The target is a bacterial pyridoxamine 5'-phosphate oxidase N-terminal domain-containing protein: MSDFFDALEPKHLAMIEKQPVFFVATAAADARINLSPKGYDAFRVLEPGKVAYLDLGGSGNETHAHLAADGRITIMFCNFERPALILRIYGRGRPVLPQDTEWEELAAHFTLLPGTRQIFIIDIDSVQTSCGWGVPFMSLEGERETLKKAHKQSNPEEWEAKAASRTSSIDGLPTRATTQYIAGE

The starting binder is a nanobody (VHH): QVQLQESGGGLVQPGGSLRLSCAASGFTSDTDVESWVRQAPGEGREWVSYISPKKGQRYYARSVKGRFTIARDNVKNTLYLLMDSLKSDDTAVYYCARIEDSETDDQGKYHWGQGTQVTVSS

Predicted complex (target, then binder):
Amino acid sequence: MSDFFDALEPKHLAMIEKQPVFFVATAAADARINLSPKGYDAFRVLEPGKVAYLDLGGSGNETHAHLAADGRITIMFCNFERPALILRIYGRGRPVLPQDTEWEELAAHFTLLPGTRQIFIIDIDSVQTSCGWGVPFMSLEGERETLKKAHKQSNPEEWEAKAASRTSSIDGLPTRATTQYIAGE
Amino acid sequence: QVQLQESGGGLVQPGGSLRLSCAASGFTSDTDVESWVRQAPGEGREWVSYISPKKGQRYYARSVKGRFTIARDNVKNTLYLLMDSLKSDDTAVYYCARIEDSETDDQGKYHWGQGTQVTVSS
């Protein structure tokens, strides 16, 4: 059974806050579909119809390329504890980089993490809930610190040069590079 | 059993202020998201504000941002909505709500109060 909502309600927010990981899917014409897991304290509900999340530097930047070329995004949460629930946010998103004028206002909603390269901001088209009775129970053993440690130990100039060299997706769609290293807190 | 009781509504002139209160009893969790919802005559429910204890996040609908403030008194187990610069469009029944986590695989339920009427007119 599925239910649809025009925006997030408090019950959805309560579920979102408990999840240690969420999943992001994007696509663009003539490009492969991207699916990415996201962790840490990266997700924010700005308004019932608007969400955002921190994106740290990683091996690729497919989400950025797809949002710039197409804009469609699906964010999924699933509960690994009681109660069973799958939550999907369907929307249109765009990247905001540290050099953009909008950055300071958006960044104020977060505790920035080491190696943050952008914030994705999403306008919600619809929210779907469905049962999650097939999703297994899991317990969180702990946060994986590897990515944060790698970024914390980075030389800022080398980090920025590497970020600047990444100008396209796997399928050749353009991306914008961040201009500054963020050490985070 | 769990109860939510709103109070503090009334008739006020445009530009005026009110403080709504929601007393809660029977709840055992201190991590529930708490919210204010309003419903004007003949309209659907409008989500006004919420407060999240786990991440310390507060949210306000665009129509009330800058004018309304949500606050919680953990000692009294009471949720507040401080409303300033009230407009005629704020006229509605205001409900507090709390989503209770389920200890089963069933989705948790909203618990609602009875509502308190706010009327803004000259």

The site on the target includes a helical stretch from P10 to K18, a strand from F43 to E47, and loop residues such as L8, E9, D41, P48, N79 and E81 to L85. Numbering runs sequentially along each chain and follows no antibody scheme.

Every structure and binding effect described here is computed, not measured. Each step is compared with the parent sequence, meaning the best design so far. The first parent is the starting nanobody, which has no reliably predicted position on the target.

## Step 1: E103P

Q: Binder E103 lies in CDR3 and has no assignable contacts. Suppose E103P is introduced. What happens to binding?

A: It is predicted to weaken, so the parent sequence stays. Neither version settles convincingly on the target, and contacts cannot explain the difference.

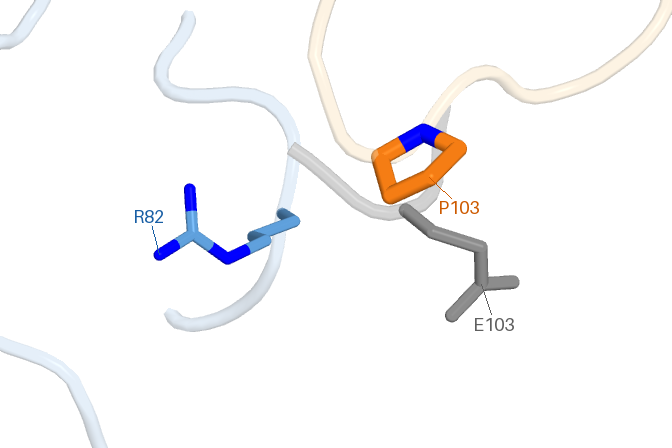
E103P near target R82, with the old side chain in gray, the new one in orange and the target's residues in blue. Dashes in these pictures mark polar contacts in a single prediction; the discussion ignores those that don't recur across predictions.

## Step 2: K55Y

Q: Binder K55, in CDR2, likewise has no defined partner. Would the K55Y variant outcompete the parent sequence for the target?

A: Yes, the prediction is that it would, and K55Y is carried forward. The binder now has a credible pose, in which Y55 hydrogen-bonds to target D41 and rests against D41 and R44. Tyrosine probably suits this charged patch by offering both a flat packing surface and a polar hydroxyl.

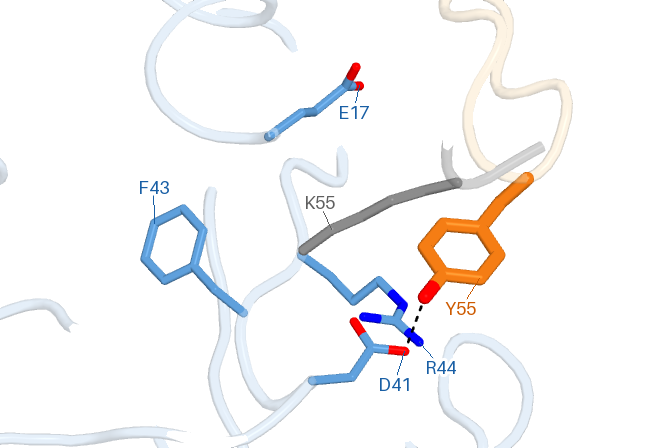
K55Y with target E17, D41, F43 and R44.

## Step 3: Y50R

Q: Binder Y50, in CDR2, hydrogen-bonds to the backbone of target L8 and lies against E9, P10, L13 and P48. Is the Y50R variant a weaker or stronger partner?

A: Far weaker, by prediction, and the substitution is dropped. The variant cannot be placed with confidence. A flexible, charged arginine is likely a poor replacement for a ring seated among prolines and a leucine.

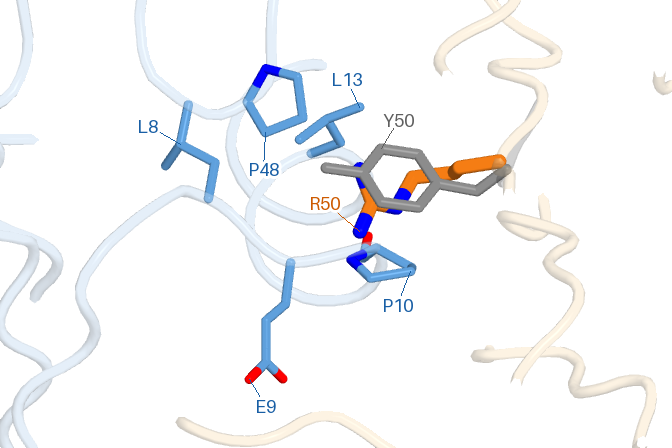
Y50R overlaid on the parent's pose, with target L8, E9, P10, L13 and P48.

## Step 4: S52K

Q: Binder S52, in CDR2, hydrogen-bonds to target E17. Is the S52K variant a stronger binder?

A: No, it is predicted to be much weaker, so S52 stays. The pose becomes uncertain. Although lysine complements glutamate in charge, it may be too long for a spot where a short hydroxyl already reaches its partner.

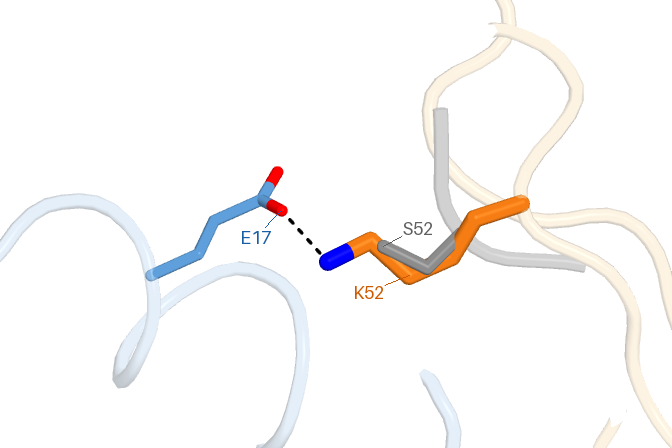
S52K with target E17.

## Step 5: D101F and E103P

Q: In the binder's CDR3, D101 makes no consistent contact and E103 only grazes target R82. Does combining D101F with E103P help or hurt?

A: It helps predicted binding greatly, and both substitutions join the parent sequence. F101 nestles among target A14, M15, K18, N79, P83 and L85, while P103 still only grazes R82. Elsewhere, binder T31 and Y55 gain hydrogen bonds to target K18 and R44 respectively, and binder W47 meets target P48. Binder D105 gives up its packing and hydrogen bonds with target A84.

Filling a largely nonpolar pocket with an aromatic ring is a plausible explanation. However, D101F is not tested alone, and step 1 tests E103P in a different parent, so the credit belongs to the pair.

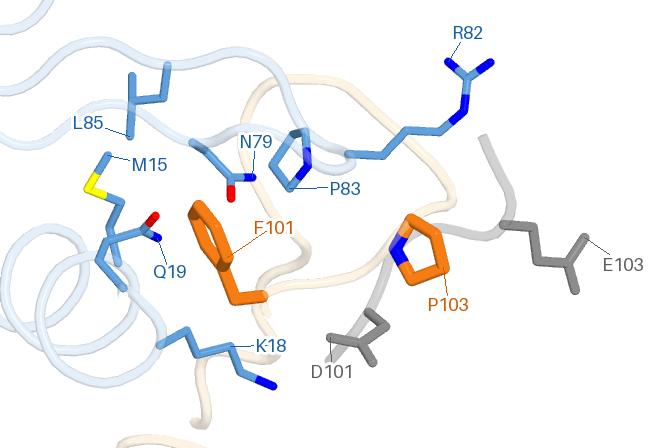
D101F and E103P, with the earlier binder overlaid on the new pose, beside target M15, K18, N79, R82, P83 and L85.

## Step 6: I99V

Q: Binder I99, in CDR3, sits against target P10 and K11. Does the nanobody bind better with I99V?

A: No, predicted binding is about the same, and I99 is retained. Valine keeps those contacts and also touches target A14. Either branched, nonpolar side chain seems adequate here.

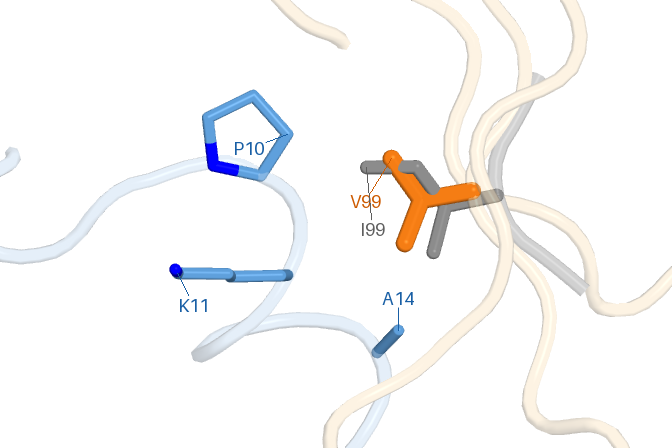
I99V with target P10, K11 and A14.

## Step 7: Y59R and F101L

Q: Binder Y59, in CDR2, contacts target L13, V45, E47 and P48 and hydrogen-bonds to the V45 backbone. Binder F101 occupies the pocket around target M15 and P83. Suppose Y59R and F101L are introduced together. What happens to binding?

A: It is expected to weaken sharply, and neither is kept. No dependable pose remains. Each substitution removes an aromatic ring from a well-packed position, so either or both could be responsible.

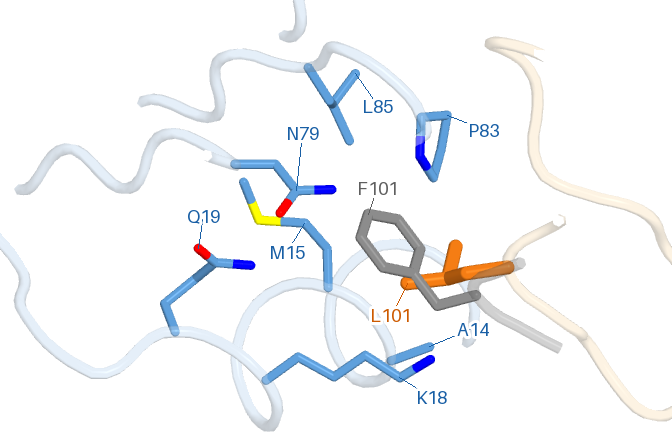
F101L with target A14, M15, K18, Q19, N79, P83 and L85.

## Step 8: D106E

Q: Binder D106, in CDR3, leans on target P83. Would the D106E variant outcompete the parent sequence?

A: No, it is predicted to lose by a wide margin, so D106 stays. E106 only brushes P83, and binder F101 loses contact with target N79. With the charge unchanged, the extra length may disturb the loop, though these modest contact changes do not explain so large an effect.

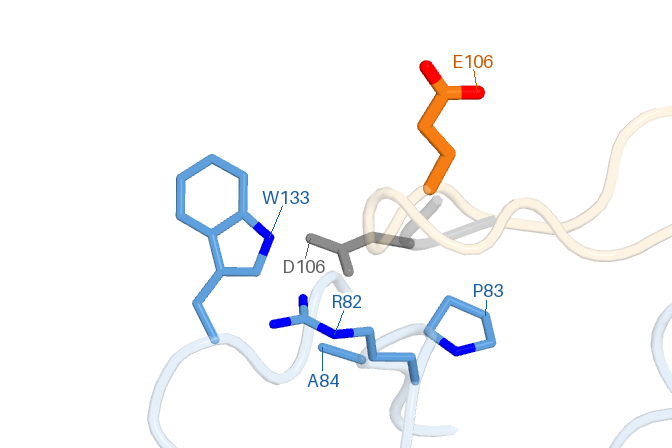
D106E with target R82, P83, A84 and W133.

## Step 9: D106R and G108N

Q: Binder D106 rests on target P83, which binder G108, also in CDR3, just reaches. Is the variant with D106R and G108N a weaker or stronger partner?

A: Much weaker, the prediction suggests, and both are discarded. The binder no longer has a clear placement. Arginine might be repelled by target R82, or asparagine might suit the loop poorly, but their effects cannot be separated.

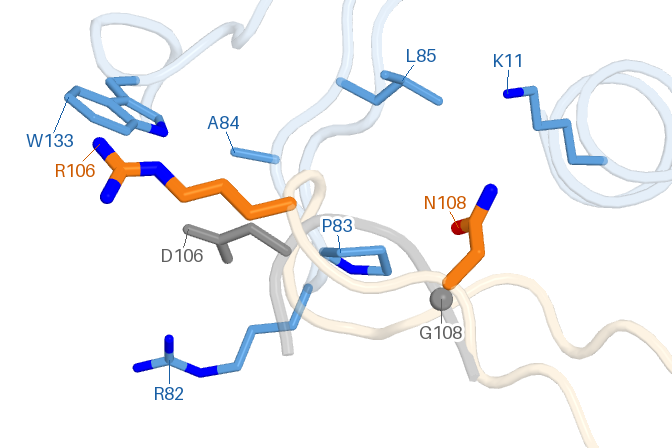
D106R and G108N overlaid on the parent's pose, with target K11, R82, P83, A84, L85 and W133.

## Step 10: S52G

Q: Binder S52 has its hydrogen bond to target E17. Is the S52G variant a stronger binder?

A: No, its computed binding is far weaker and its pose unreliable, so serine remains. Glycine cannot be too bulky, which means crowding alone cannot account for both this result and S52K. The likely common cause is loss of the hydroxyl that meets E17.

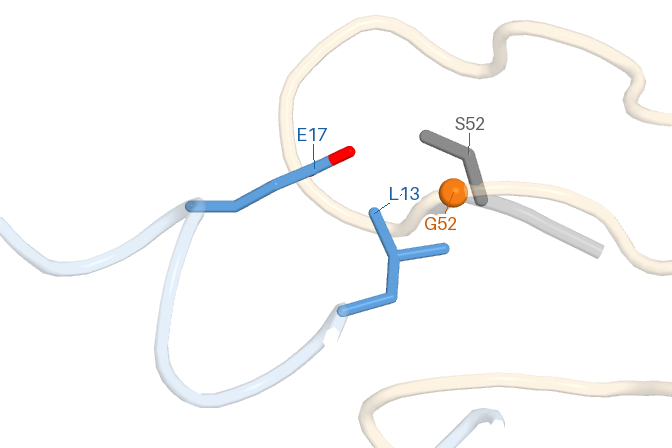
S52G with target L13 and E17.

## Step 11: D105S

Q: Binder D105, in CDR3, now makes only glancing contact with target P83. Does D105S help or hurt?

A: Neither, as modelled, and the parent sequence is unchanged. Serine touches P83 just as lightly, suggesting that the charge at this position contributes little.

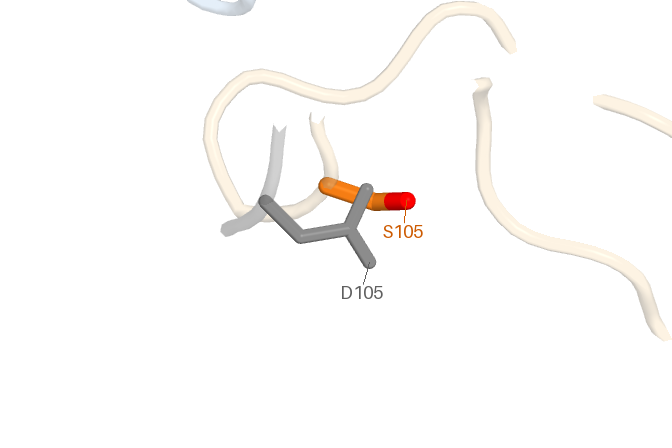
D105S, with no target residue near enough to be drawn.

## Step 12: Q57T

Q: Binder Q57, in CDR2, skims target V45, L46 and H109. Does the nanobody bind better with Q57T?

A: Yes, it is predicted to, and Q57T is carried forward. T57 skims only V45 and L46, and binder D106 stops packing against target P83. The contacts do not explain the gain. Threonine's preference for extended backbones may steady this part of CDR2.

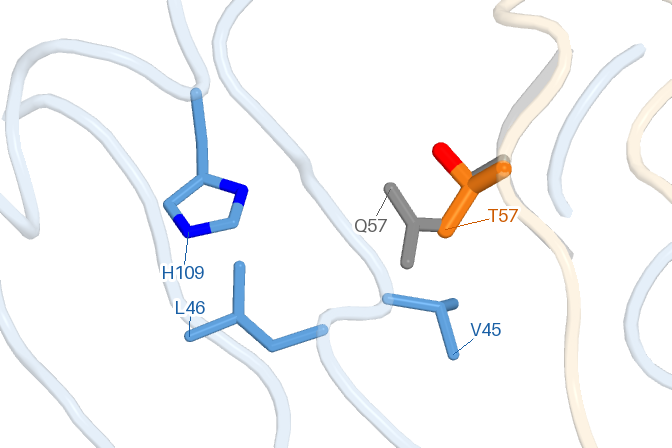
Q57T with target V45, L46 and H109.

## Step 13: V33T

Q: Binder V33, in CDR1, presses against target P10, L13 and A14. Suppose V33T is introduced. What happens to binding?

A: It is predicted to fall steeply, so V33 stays. The variant has no trustworthy pose. Threonine has nearly the shape of valine but trades a methyl for a hydroxyl, which is probably costly to bury against this nonpolar face of the helix.

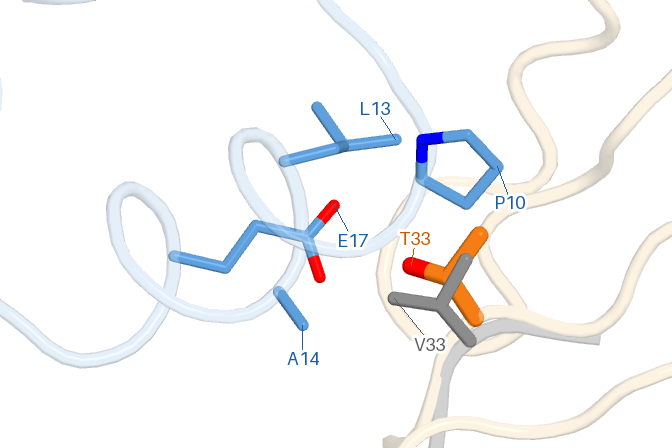
V33T with target P10, L13, A14 and E17.

## Step 14: G108I

Q: Binder G108 makes only marginal contact with target P83. Would the G108I variant outcompete the parent sequence?

A: Yes, it is expected to, and it becomes the new parent. I108 lightly touches target K11, P83 and L85, while binder F101 loses its packing against L85. Isoleucine may cover the pocket's edge or stiffen CDR3, although such faint contacts leave the reason uncertain.

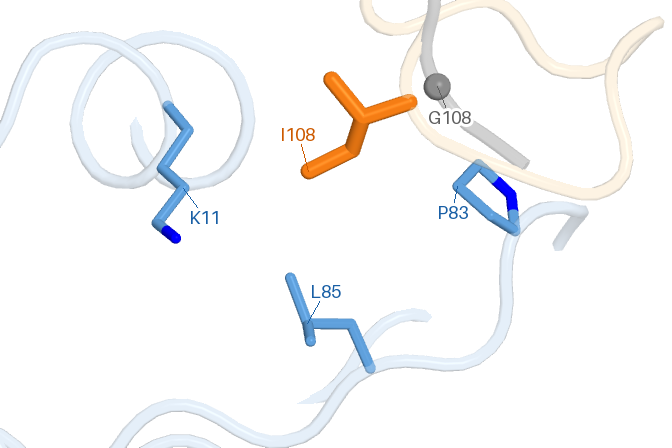
G108I with target K11, P83 and L85.

## Step 15: Y50L

Q: In the current parent, binder Y50 hydrogen-bonds to the backbone of target L8 and contacts E9, P10 and L13. Is the Y50L variant a weaker or stronger partner?

A: Far weaker, according to the prediction, so tyrosine is kept. Leucine retains only the P10 contact. Binder Y55 also loses its hydrogen bond to target R44, though binder I108 settles onto target K11. Together with Y50R, this suggests that neither a long polar chain nor plain hydrophobic bulk replaces tyrosine's ring and hydroxyl.

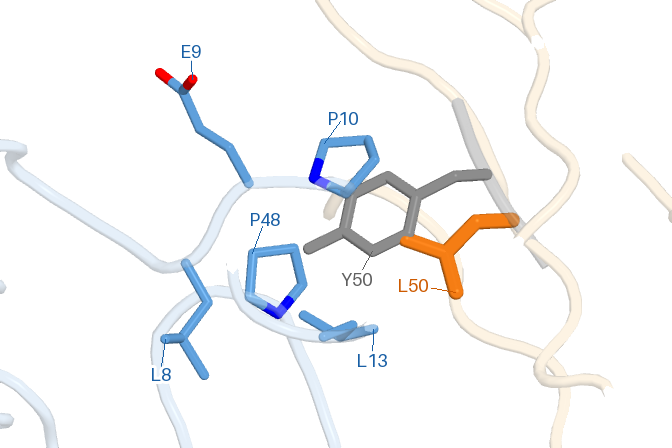
Y50L with target L8, E9, P10, L13 and P48.

## Step 16: P53R

Q: Binder P53, in CDR2, is only just in contact with target E17. Is the P53R variant a stronger binder?

A: No, it is modelled as weaker and is set aside. R53 finds no lasting partner, the backbone of binder K54 loses its hydrogen bond to target E17, and binder Y55 loses its hydrogen bond to target R44. Proline probably holds the loop in a shape that positions its neighbours.

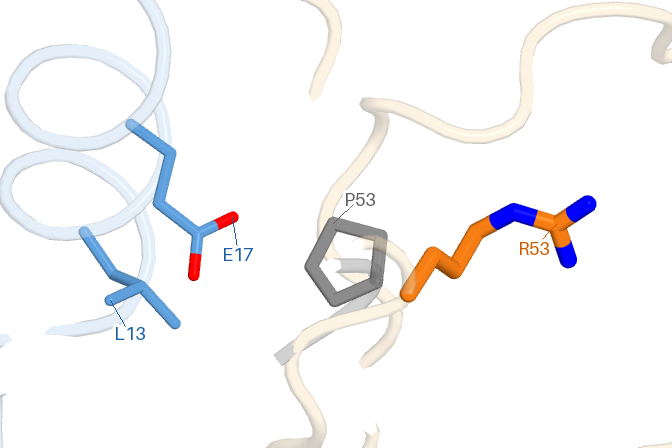
P53R with target L13 and E17.

## What this target wants from a binder

The best design carries K55Y, Q57T, D101F, E103P and G108I: QVQLQESGGGLVQPGGSLRLSCAASGFTSDTDVESWVRQAPGEGREWVSYISPKYGTRYYARSVKGRFTIARDNVKNTLYLLMDSLKSDDTAVYYCARIEFSPTDDQIKYHWGQGTQVTVSS

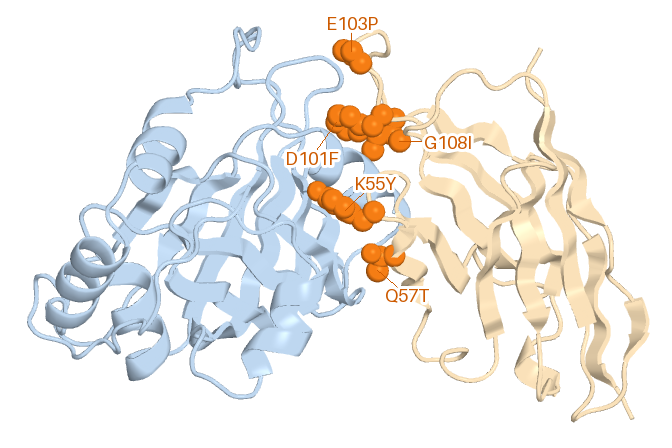
The whole final complex, with the target in pale blue, the binder in pale orange and the side chains that differ from the start as orange spheres.

This design has a confidently modelled interface and is predicted to bind far better than the starting nanobody.

Around target P10, L13 and A14, the predictions favor nonpolar and aromatic binder residues: V33, isoleucine or valine at 99, and Y50 and Y59, which also hydrogen-bond to the target backbone. Binder S35 and W47 add packing against target P10. In CDR3, the favored combination is F101 with P103, placing the ring between the target's helix and its P83 loop, with a nonpolar I108 nearby.

At the target's charged patches, the predictions favor well-placed polar groups. Binder S52 and the K54 backbone hydrogen-bond to target E17, binder Y55 to target D41 and R44, and binder T31 to target K18. Binder K54, K65 and D106 form salt bridges with target D41, E47 and R82 respectively. Binder P53 and T57 may matter mainly for loop shape, while position 105 accepts aspartate or serine.

The predictions disfavor a hydroxyl at binder position 33, replacing Y50, S52 or P53, lengthening D106, and removing the rings at 59 and 101 together. Despite the site's acidic residues, every tested variant that introduces a lysine or arginine is predicted to bind less well.